Shaping a nanobody against bacterial polynucleotide kinase

The surface that the nanobody covered on bacterial polynucleotide kinase centered on the end of a helix and the loops beside it, a patch where charged and hydrophobic side chains lay close together. All structures and binding outcomes here were predicted by a computer model, and none was measured.

Target sequence: MFRSLRQAFSGKKPDVRVPHAKGLPLTDREQFGEEAESAQWIGVDLDGTLAEAVPWQGFEHIGKPVPNMVKRLRIWLEMGYRVKIVTARAQNPEEAIPPIKAWLTKNDLPELEITNAKDMDMIELWDDRCVQVVPNTGNPVGPNPEPYRRT

Starting nanobody: EVQLVESGGGLVQPGGSLTLSCAASGFTLSTYAVAWYRQAPGKKRELVAGIGRYGITLYADSVKGRFTISRDNAKNSVYLQMNSLRAEDTAVYYCAASKSYNIVIEGRYQYWGQGTLVTVSS

Computed backbone of the complex, before any changes:
């Protein structure tokens, strides 16, 4: 019934990385009734990642959408990935969530789940302040090993 | 009133081409994902191609490289260009529209056309 997400996208393939889903393929029951979508999700930071970073001016002030990240997000959504906004703003959810949802709608995006927390179902995080590490080593992936050298 | 109408079906020889059209009336198609399905006699209806509201496309493996889906929002229409047609492409072709952002999930479609017959003579 469902094709592999990689196989389903054969037209103009987007120039974006497609996350590798962990776990087993969904069953028909999970797809159509009890778990219609994968529990796994992609985390996307707001300020500095999906929206341009701006000086803090309150919960209503969110920067312009970052074009390449919005394009990537739209492709993931059309491919059926579950996506959450992962943002420190969500420490105050009653103040933060309505402006973020309005910003998403203004930019022709669905009202995504918004959180400040990881859980076991997060398969990757897109964040401008993130250093990826090689598993079980403590060694960073790539050439920039130390945060204090960032300007 | 509100409807999707397919057109462009017909009889064609193997190796030939057809263009199917799916026109919406009574609603604006530009905010919908649109899919083409087909059903041959005695077979289940199957997804052929889809196009999302943001323009991302997908194709069934059996039609990749031969079929191209496109949309023209100014004409409130979606098209399926079918090239290099084969006998196994013979089916009734349906267009369907969904508000879903996901074009790969067989979700609820708010509108279905009545279908247009494509016959590829073998």
């Amino acid at each position: 019934m469902f094709r592999s997400l990689r196989q389903a996208f054969s037209g103009k393939k987007p120039d974006v990385r497609v996350p590798h889903a962990k776990g087993l393929p969904l069953t028909d029951r999970e797809q159509f009734g009890e778990e219609a979508e994968s529990a796994q999700w992609i985390g996307v930071d707001l300020d500095g990642t999906l929206a341009e970073a701006v000086p803090w001016q309150g919960f209503e002030h969110i920067g312009k959408p970052v074009p390449n990240m919005v394009k990537r997000l739209r492709i993931w959504l059309e491919m059926g990935y579950r996506v959450k906004i992962v943002t420190a703003r969500a420490q105050n959810p009653e103040e933060a969530i309505p402006p973020i949802k309005a910003w998403l709608t203004k930019n022709d995006l669905p009202e995504l789940e918004i959180t400040n927390a990881k859980d076991m179902d997060m398969i990757e995080l897109w964040d401008d302040r993130c250093v990826q590490v090689v598993p079980n080593t403590g060694n960073p992936v790539g050439p920039n090993p130390e945060p204090y050298r960032r300007t | 009133e509100v409807q999707l109408v397919e057109s462009g079906g017909g009889l064609v020889q193997p190796g030939g081409s057809l263009t199917l059209s799916c026109a919406a009336s009574g609603f604006t198609l530009s905010t919908y994902a649109v899919a083409w399905y087909r059903q041959a006699p005695g077979k289940k209806r199957e997804l052929v191609a889809g196009i999302g509201r943001y323009g991302i496309t997908l194709y069934a493996d059996s039609v990749k490289g031969r079929f191209t889906i496109s949309r023209d929002n100014a004409k409130n229409s979606v098209y399926l260009q079918m090239n290099s047609l084969r006998a196994e492409d013979t089916a009734v072709y349906y267009c369907a529209a969904s508000k879903s952002y996901n074009i790969v999930i067989e979700g609820r479609y708010q509108y279905w056309g009545q279908g247009t017959l494509v016959t590829v003579s073998s």

Residues are numbered sequentially along each chain, not by an antibody scheme. At the start, Arg53, Tyr54 and Ile56 in the binder's CDR2 loop, and Ile103 in its CDR3 loop, hydrogen bonded through their backbones to target Glu78. Binder Arg53 also formed a salt bridge with target Asp108, and binder Tyr101 rested on target Pro110. Each round made swaps in the baseline, meaning the best binder so far, and was judged against it.

Round 1 put serine in place of Asn102 and isoleucine in place of Glu106. Predicted binding was essentially unchanged. Position 102 traded packing on target Gly80 for a hydrogen bond to the backbone of target Glu78, while position 106 lost only glancing contacts. The starting design remained the baseline.

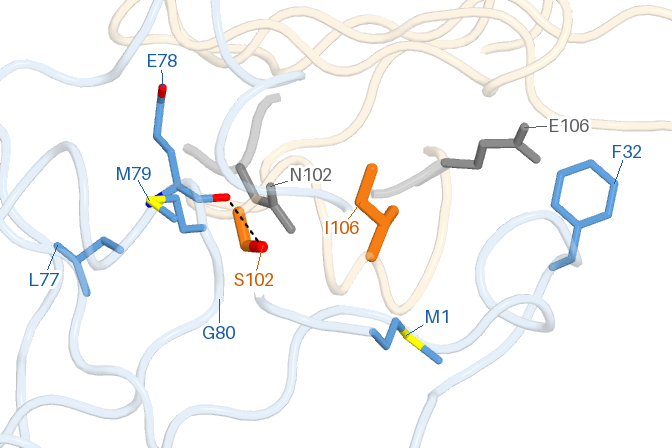
Serine in place of Asn102 and isoleucine in place of Glu106, with old side chains gray, new ones orange, and target residues, including Glu78 and Gly80, blue. In every panel, a dashed line is a polar contact in that particular model; the description keeps to bonds found in a majority of the models.

Round 2 put tryptophan in place of Tyr54 and threonine in place of Ile56. Predicted binding improved. The tryptophan kept the tyrosine's packing on target Arg74, Glu78 and Asp108 and also reached Leu77 and Pro110. The threonine gave up contact with target Ile75 but added a side-chain hydrogen bond to Glu78. A broader ring and a hydroxyl beside an acidic residue both plausibly helped, though their shares could not be separated. Both swaps entered the baseline.

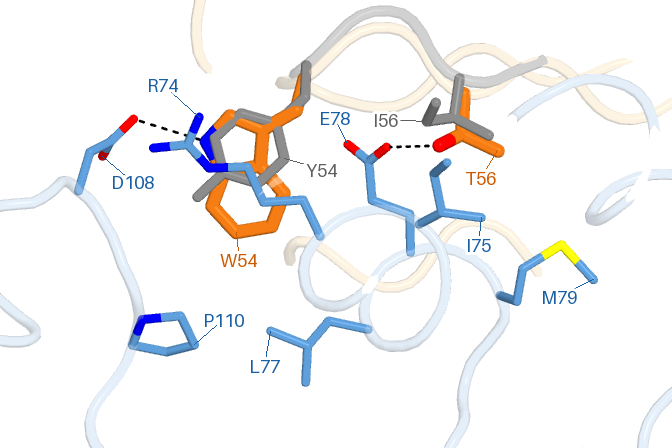
Tryptophan in place of Tyr54 and threonine in place of Ile56, with target Arg74, Leu77, Glu78 and Asp108, the old binder overlaid on the new pose.

Round 3 tried isoleucine in place of Tyr101 and lysine in place of Ile103, and predicted binding was greatly reduced. The tyrosine had covered target Leu77 and Pro110, and Ile103 had lain against target Glu78. The variant could not be placed reliably, so lost packing was only a possible cause. Neither swap was kept.

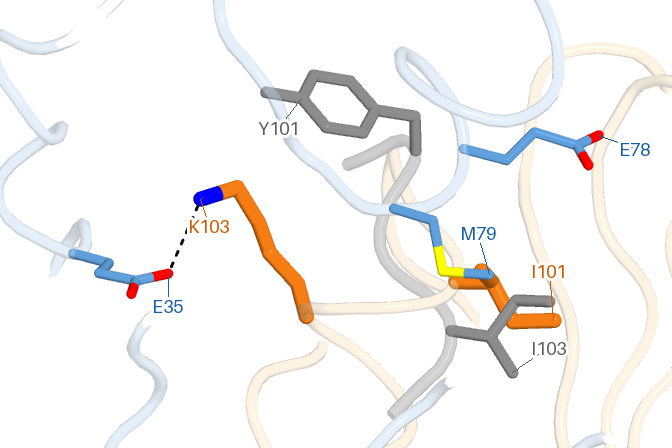
Isoleucine in place of Tyr101 and lysine in place of Ile103, with target Glu35, Glu78 and Met79, the old binder overlaid on the new pose.

In round 4, tyrosine in place of Thr57 and lysine in place of Val104 left predicted binding about the same. Position 57 had no lasting contact before or after. Where the valine had only grazed the target, the lysine packed against target Met79 and hydrogen bonded to its backbone. These added contacts brought no clear gain, and the baseline stood.

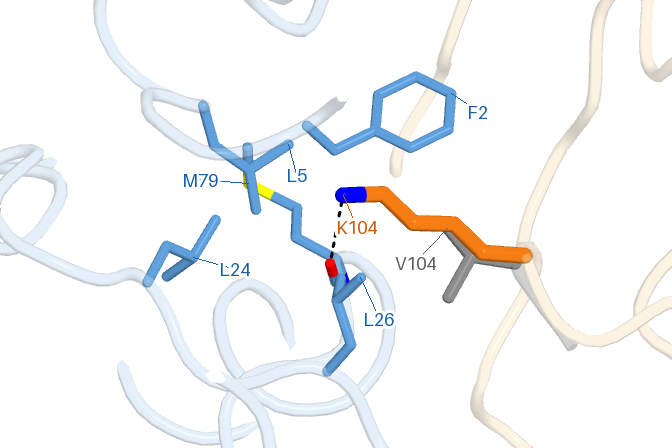
Lysine in place of Val104, with target Leu26 and Met79, the old binder overlaid on the new pose.

Round 5 combined glycine in place of Trp54 with tyrosine in place of Thr57. Predicted binding was sharply reduced, and no dependable pose emerged. Since Tyr57 had been tolerated in round 4, the likelier cause was the glycine, which had no side chain to replace the ring spanning the target's helix and adjacent loop. The pair was dropped.

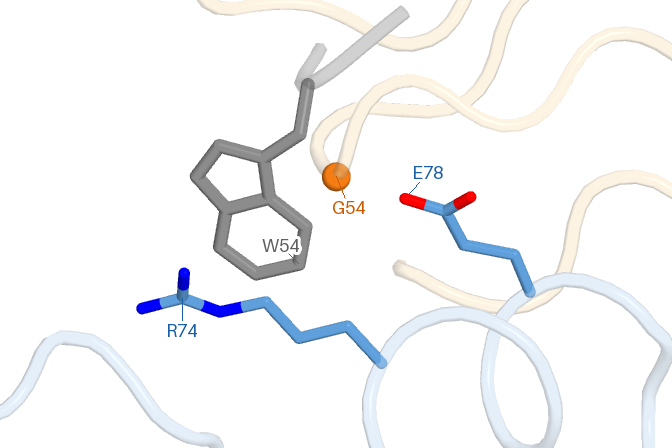
Glycine in place of Trp54, with target Arg74 and Glu78, the old binder overlaid on the new pose.

Round 6 put tyrosine in place of Trp54 and tryptophan in place of Tyr101, which reduced predicted binding. The new Trp101 spread widely, adding target Arg74, Glu78, Asp108 and Leu109, but position 54 lost target Leu77 and Pro110. A large ring at 101 apparently could not substitute for one at 54, and the baseline held.

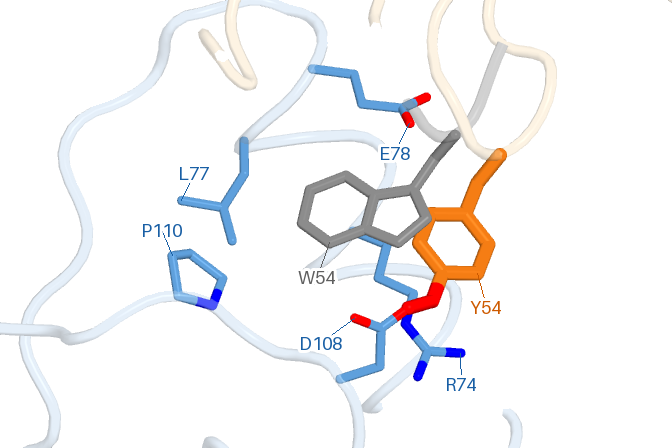
Tyrosine in place of Trp54, with target Arg74, Leu77, Glu78, Asp108 and Pro110.

Round 7 paired tyrosine in place of Trp54 with leucine in place of Ile105. Predicted binding was reduced. The smaller ring no longer packed against target Leu77, Asp108 or Pro110, and binder Tyr101 also slipped off Leu77. The leucine lost the isoleucine's contact with target Glu35. Either swap could have contributed, and neither was retained.

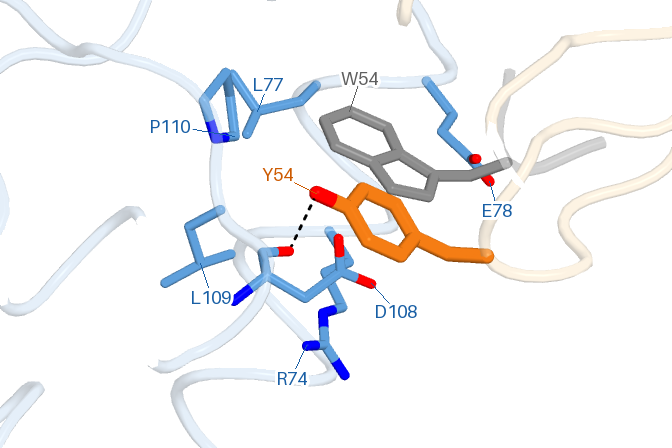
Tyrosine in place of Trp54, with target Arg74, Leu77, Glu78 and Asp108 through Pro110.

Round 8 paired lysine in place of Arg53 with arginine in place of Val104. Predicted binding was improved. The lysine preserved the backbone bond to target Glu78 and the salt bridge with target Asp108. The arginine, far longer than valine, lay against target Leu26 and Met79 and hydrogen bonded to the Met79 backbone. Lysine at 104 had engaged Met79 without benefit in round 4, so reaching Leu26 may have mattered, as may the swap at 53. Both swaps were carried into the new baseline.

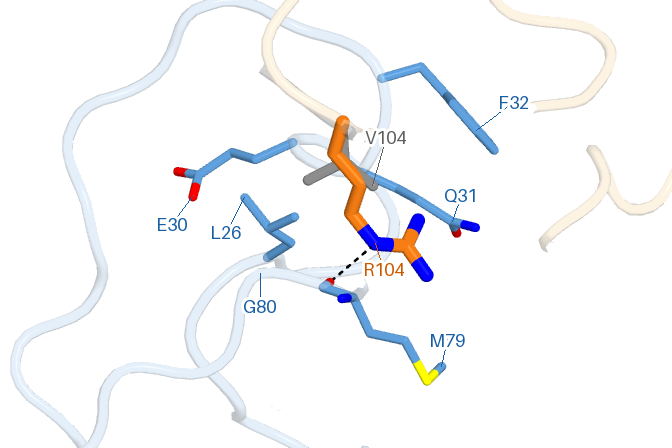
Arginine in place of Val104, with target Leu26, Phe32, Met79 and Gly80.

Round 9 put tyrosine in place of Trp54 and isoleucine in place of Thr56. Predicted binding was greatly reduced, and the baseline stayed. The swaps removed the broad ring and the hydroxyl that bonded to target Glu78, and the model found no convincing pose. The same residues had supported one in the starting design, so the contacts did not fully explain the size of the loss.

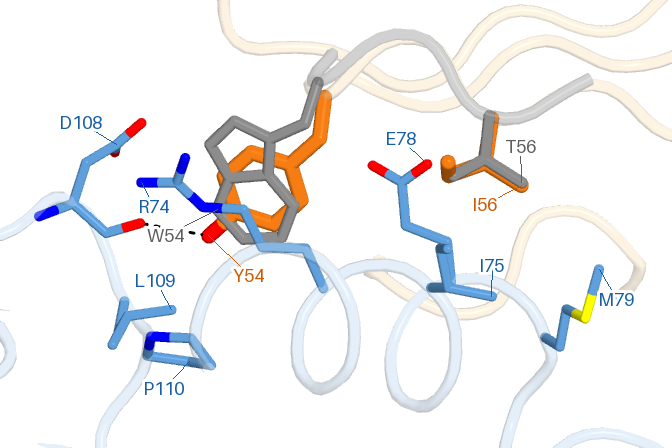
Tyrosine in place of Trp54 and isoleucine in place of Thr56, with target Arg74, Ile75, Glu78 and Asp108.

In round 10, isoleucine in place of Gly52 and leucine in place of Ile103 strongly reduced predicted binding. The glycine had just brushed target Glu78, while Ile103 had packed on it. The new pose was too uncertain to read, but bulk at 52 or altered branching at 103 might have spoiled the fit around that glutamate. Both swaps were discarded.

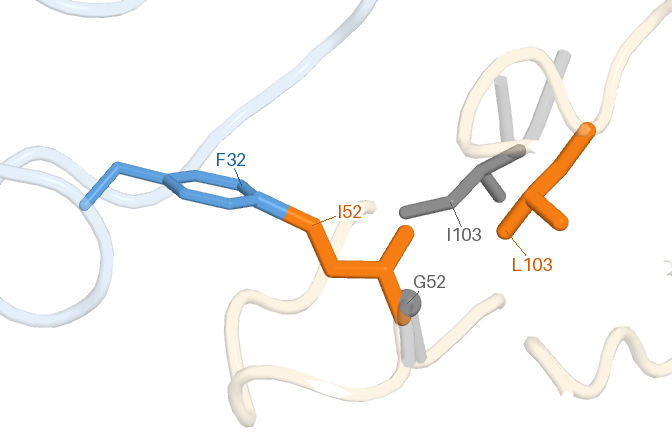
Isoleucine in place of Gly52 and leucine in place of Ile103, with target Phe32, the old binder overlaid on the new pose.

Round 11 introduced arginine in place of Ile103 and tyrosine in place of Glu106. Predicted binding was much reduced, so neither was kept. The arginine lost the isoleucine's packing and backbone-to-backbone bond with target Glu78, and the tyrosine found no steady partner. A positive charge might seem suited to a glutamate, but shape and backbone alignment appeared to count for more here.

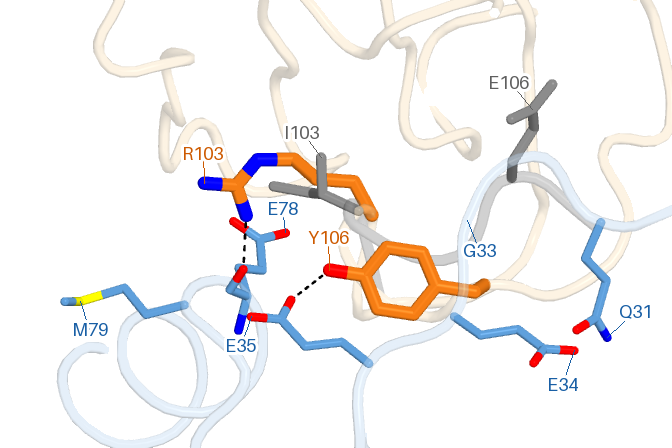
Arginine in place of Ile103 and tyrosine in place of Glu106, with target Gly33, Glu78 and Met79, the old binder overlaid on the new pose.

With glutamine in place of Trp54 and threonine in place of Asn102, round 12 greatly reduced predicted binding and gave no trustworthy pose. The asparagine had only skimmed the target, so suspicion fell on the glutamine, which could hydrogen bond but lacked tryptophan's wide, flat face. The baseline was retained.

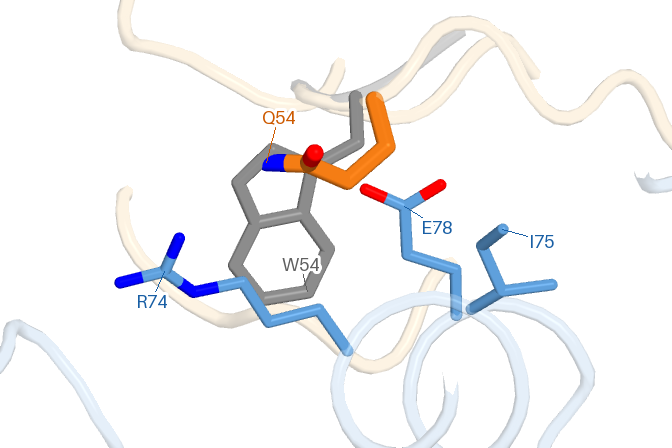
Glutamine in place of Trp54, with target Arg74, Ile75 and Glu78, the old binder overlaid on the new pose.

Round 13 put tyrosine in place of Lys53 and aspartate in place of Trp54. Predicted binding was sharply reduced, and the binder's placement became uncertain. The swaps removed both the salt-bridge partner of target Asp108 and the tryptophan's packing, and the aspartate may have been repelled by target Glu78 and Asp108. Neither went forward.

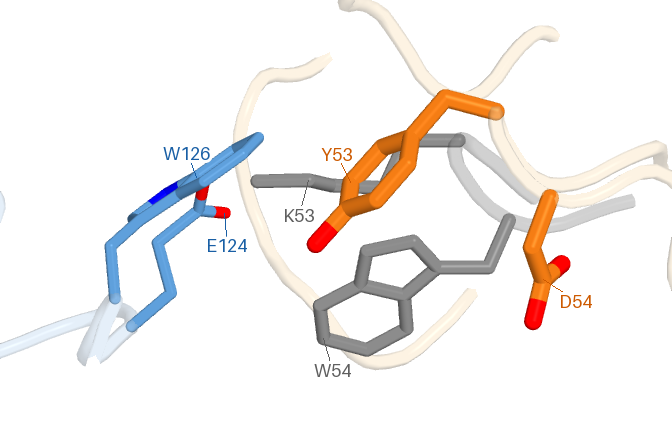
Tyrosine in place of Lys53 and aspartate in place of Trp54, with target Glu124 and Trp126, the old binder overlaid on the new pose.

Round 14 tried tyrosine in place of Trp54 and arginine in place of Tyr101, and predicted binding was greatly reduced. Both positions lost target Leu77, and binder Ile103 stopped packing on target Glu78. Uncovering that hydrophobic leucine from both sides was a plausible cause. The baseline stayed as it was.

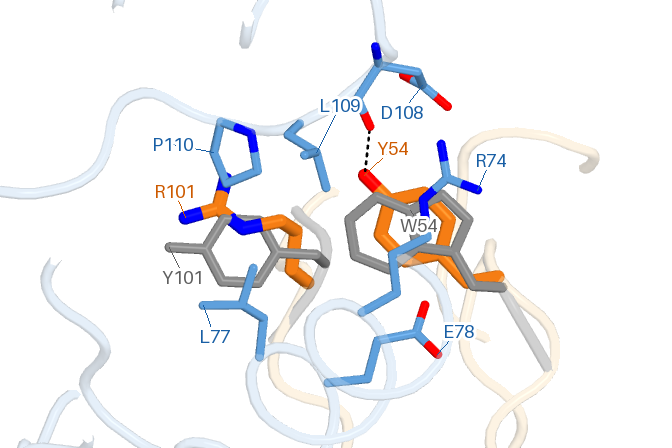
Tyrosine in place of Trp54 and arginine in place of Tyr101, with target Leu77, Glu78, Asp108 and Pro110.

In round 15 came tyrosine in place of Trp54 and alanine in place of Arg104. Predicted binding was strongly reduced. The tyrosine lost packing on target Leu77 and Asp108, and the short alanine reached neither Leu26 nor Met79 of the target. Both binder loops thus gave up contact, and the swaps were set aside.

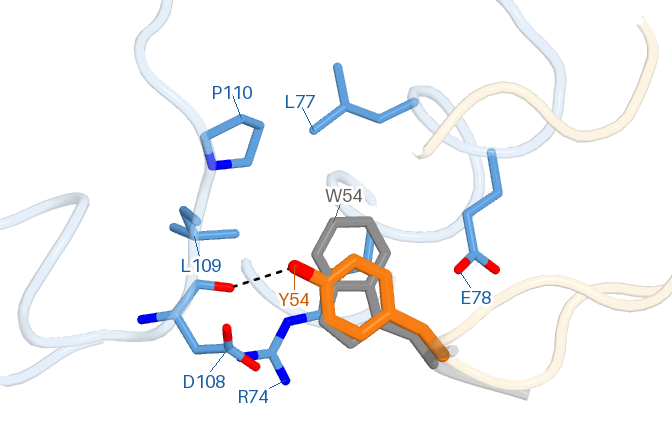
Tyrosine in place of Trp54, with target Arg74, Leu77, Glu78 and Asp108.

Round 16 put isoleucine in place of Asn102 and threonine in place of Ile105, leaving predicted binding roughly unchanged. The new isoleucine settled against target Gly80, while position 105 had no stable contact in either form. Both positions seemed peripheral, and the baseline was not replaced.

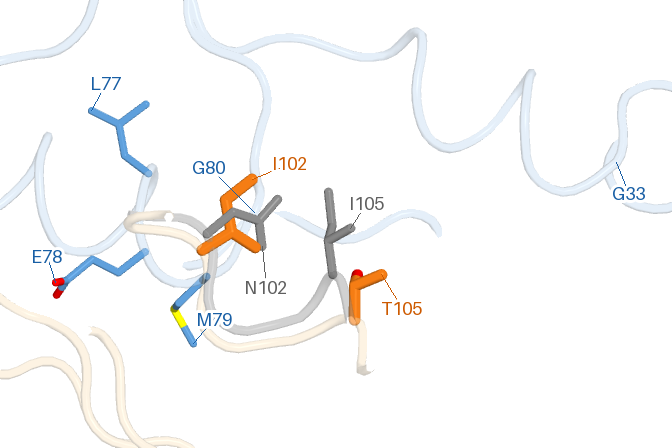
Isoleucine in place of Asn102 and threonine in place of Ile105, with target Gly33 and Leu77 through Gly80.

Round 17 put arginine in place of Lys53 and arginine in place of Tyr101. Predicted binding was reduced, and neither swap was kept. Position 53 held the same bonds, while position 101 kept target Pro110 but lost Leu77. Binder Trp54 gained contact with target Pro110, and binder Ile103 with target Met79. The loss was milder than in round 14, perhaps because the tryptophan remained.

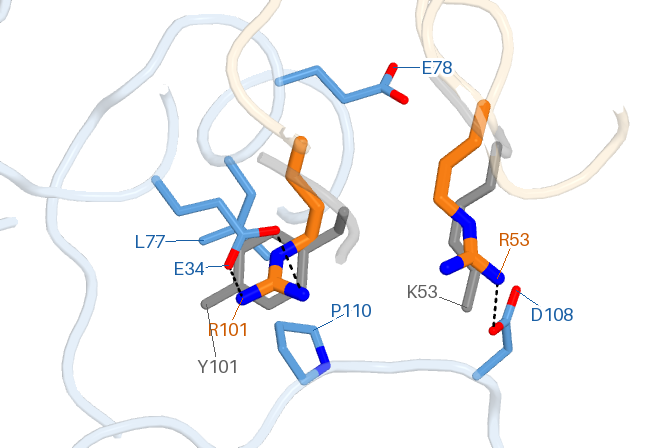
Arginine in place of both Lys53 and Tyr101, with target Leu77, Glu78, Asp108 and Pro110.

The best design overall came from round 8 and differed from the start by Lys53, Trp54, Thr56 and Arg104. Its predicted binding was greatly improved over the starting nanobody, although the interface was modelled with only moderate confidence.

Final nanobody: EVQLVESGGGLVQPGGSLTLSCAASGFTLSTYAVAWYRQAPGKKRELVAGIGKWGTTLYADSVKGRFTISRDNAKNSVYLQMNSLRAEDTAVYYCAASKSYNIRIEGRYQYWGQGTLVTVSS

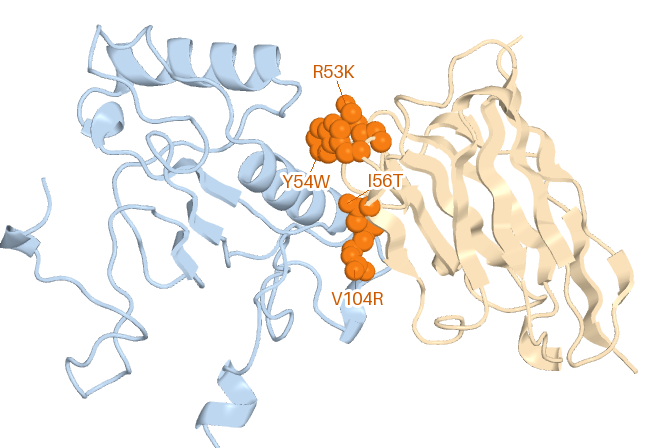
The whole final complex, with the target pale blue, the binder pale orange, and side chains that differ from the start as orange spheres.

Taken together, the predictions favored a binder that surrounded target Glu78 with backbone hydrogen bonds from positions 53, 54, 56 and 103 and covered the hydrophobic residues nearby. They favored a positive side chain at 53 for target Asp108, tryptophan at 54 across target Arg74, Leu77 and Asp108, and threonine at 56 to offer Glu78 a hydroxyl. In CDR3 they favored tyrosine at 101 over target Leu77 and Pro110, isoleucine at 103, and a long arginine at 104 reaching target Leu26 and Met79. Because swaps came in pairs, these individual preferences remained inferences. Binder positions 57, 102, 105 and 106 each tolerated some change. The predictions argued against a smaller or acidic residue at 54, arginine or isoleucine at 101, a positive charge at 103, and possibly bulk at 52.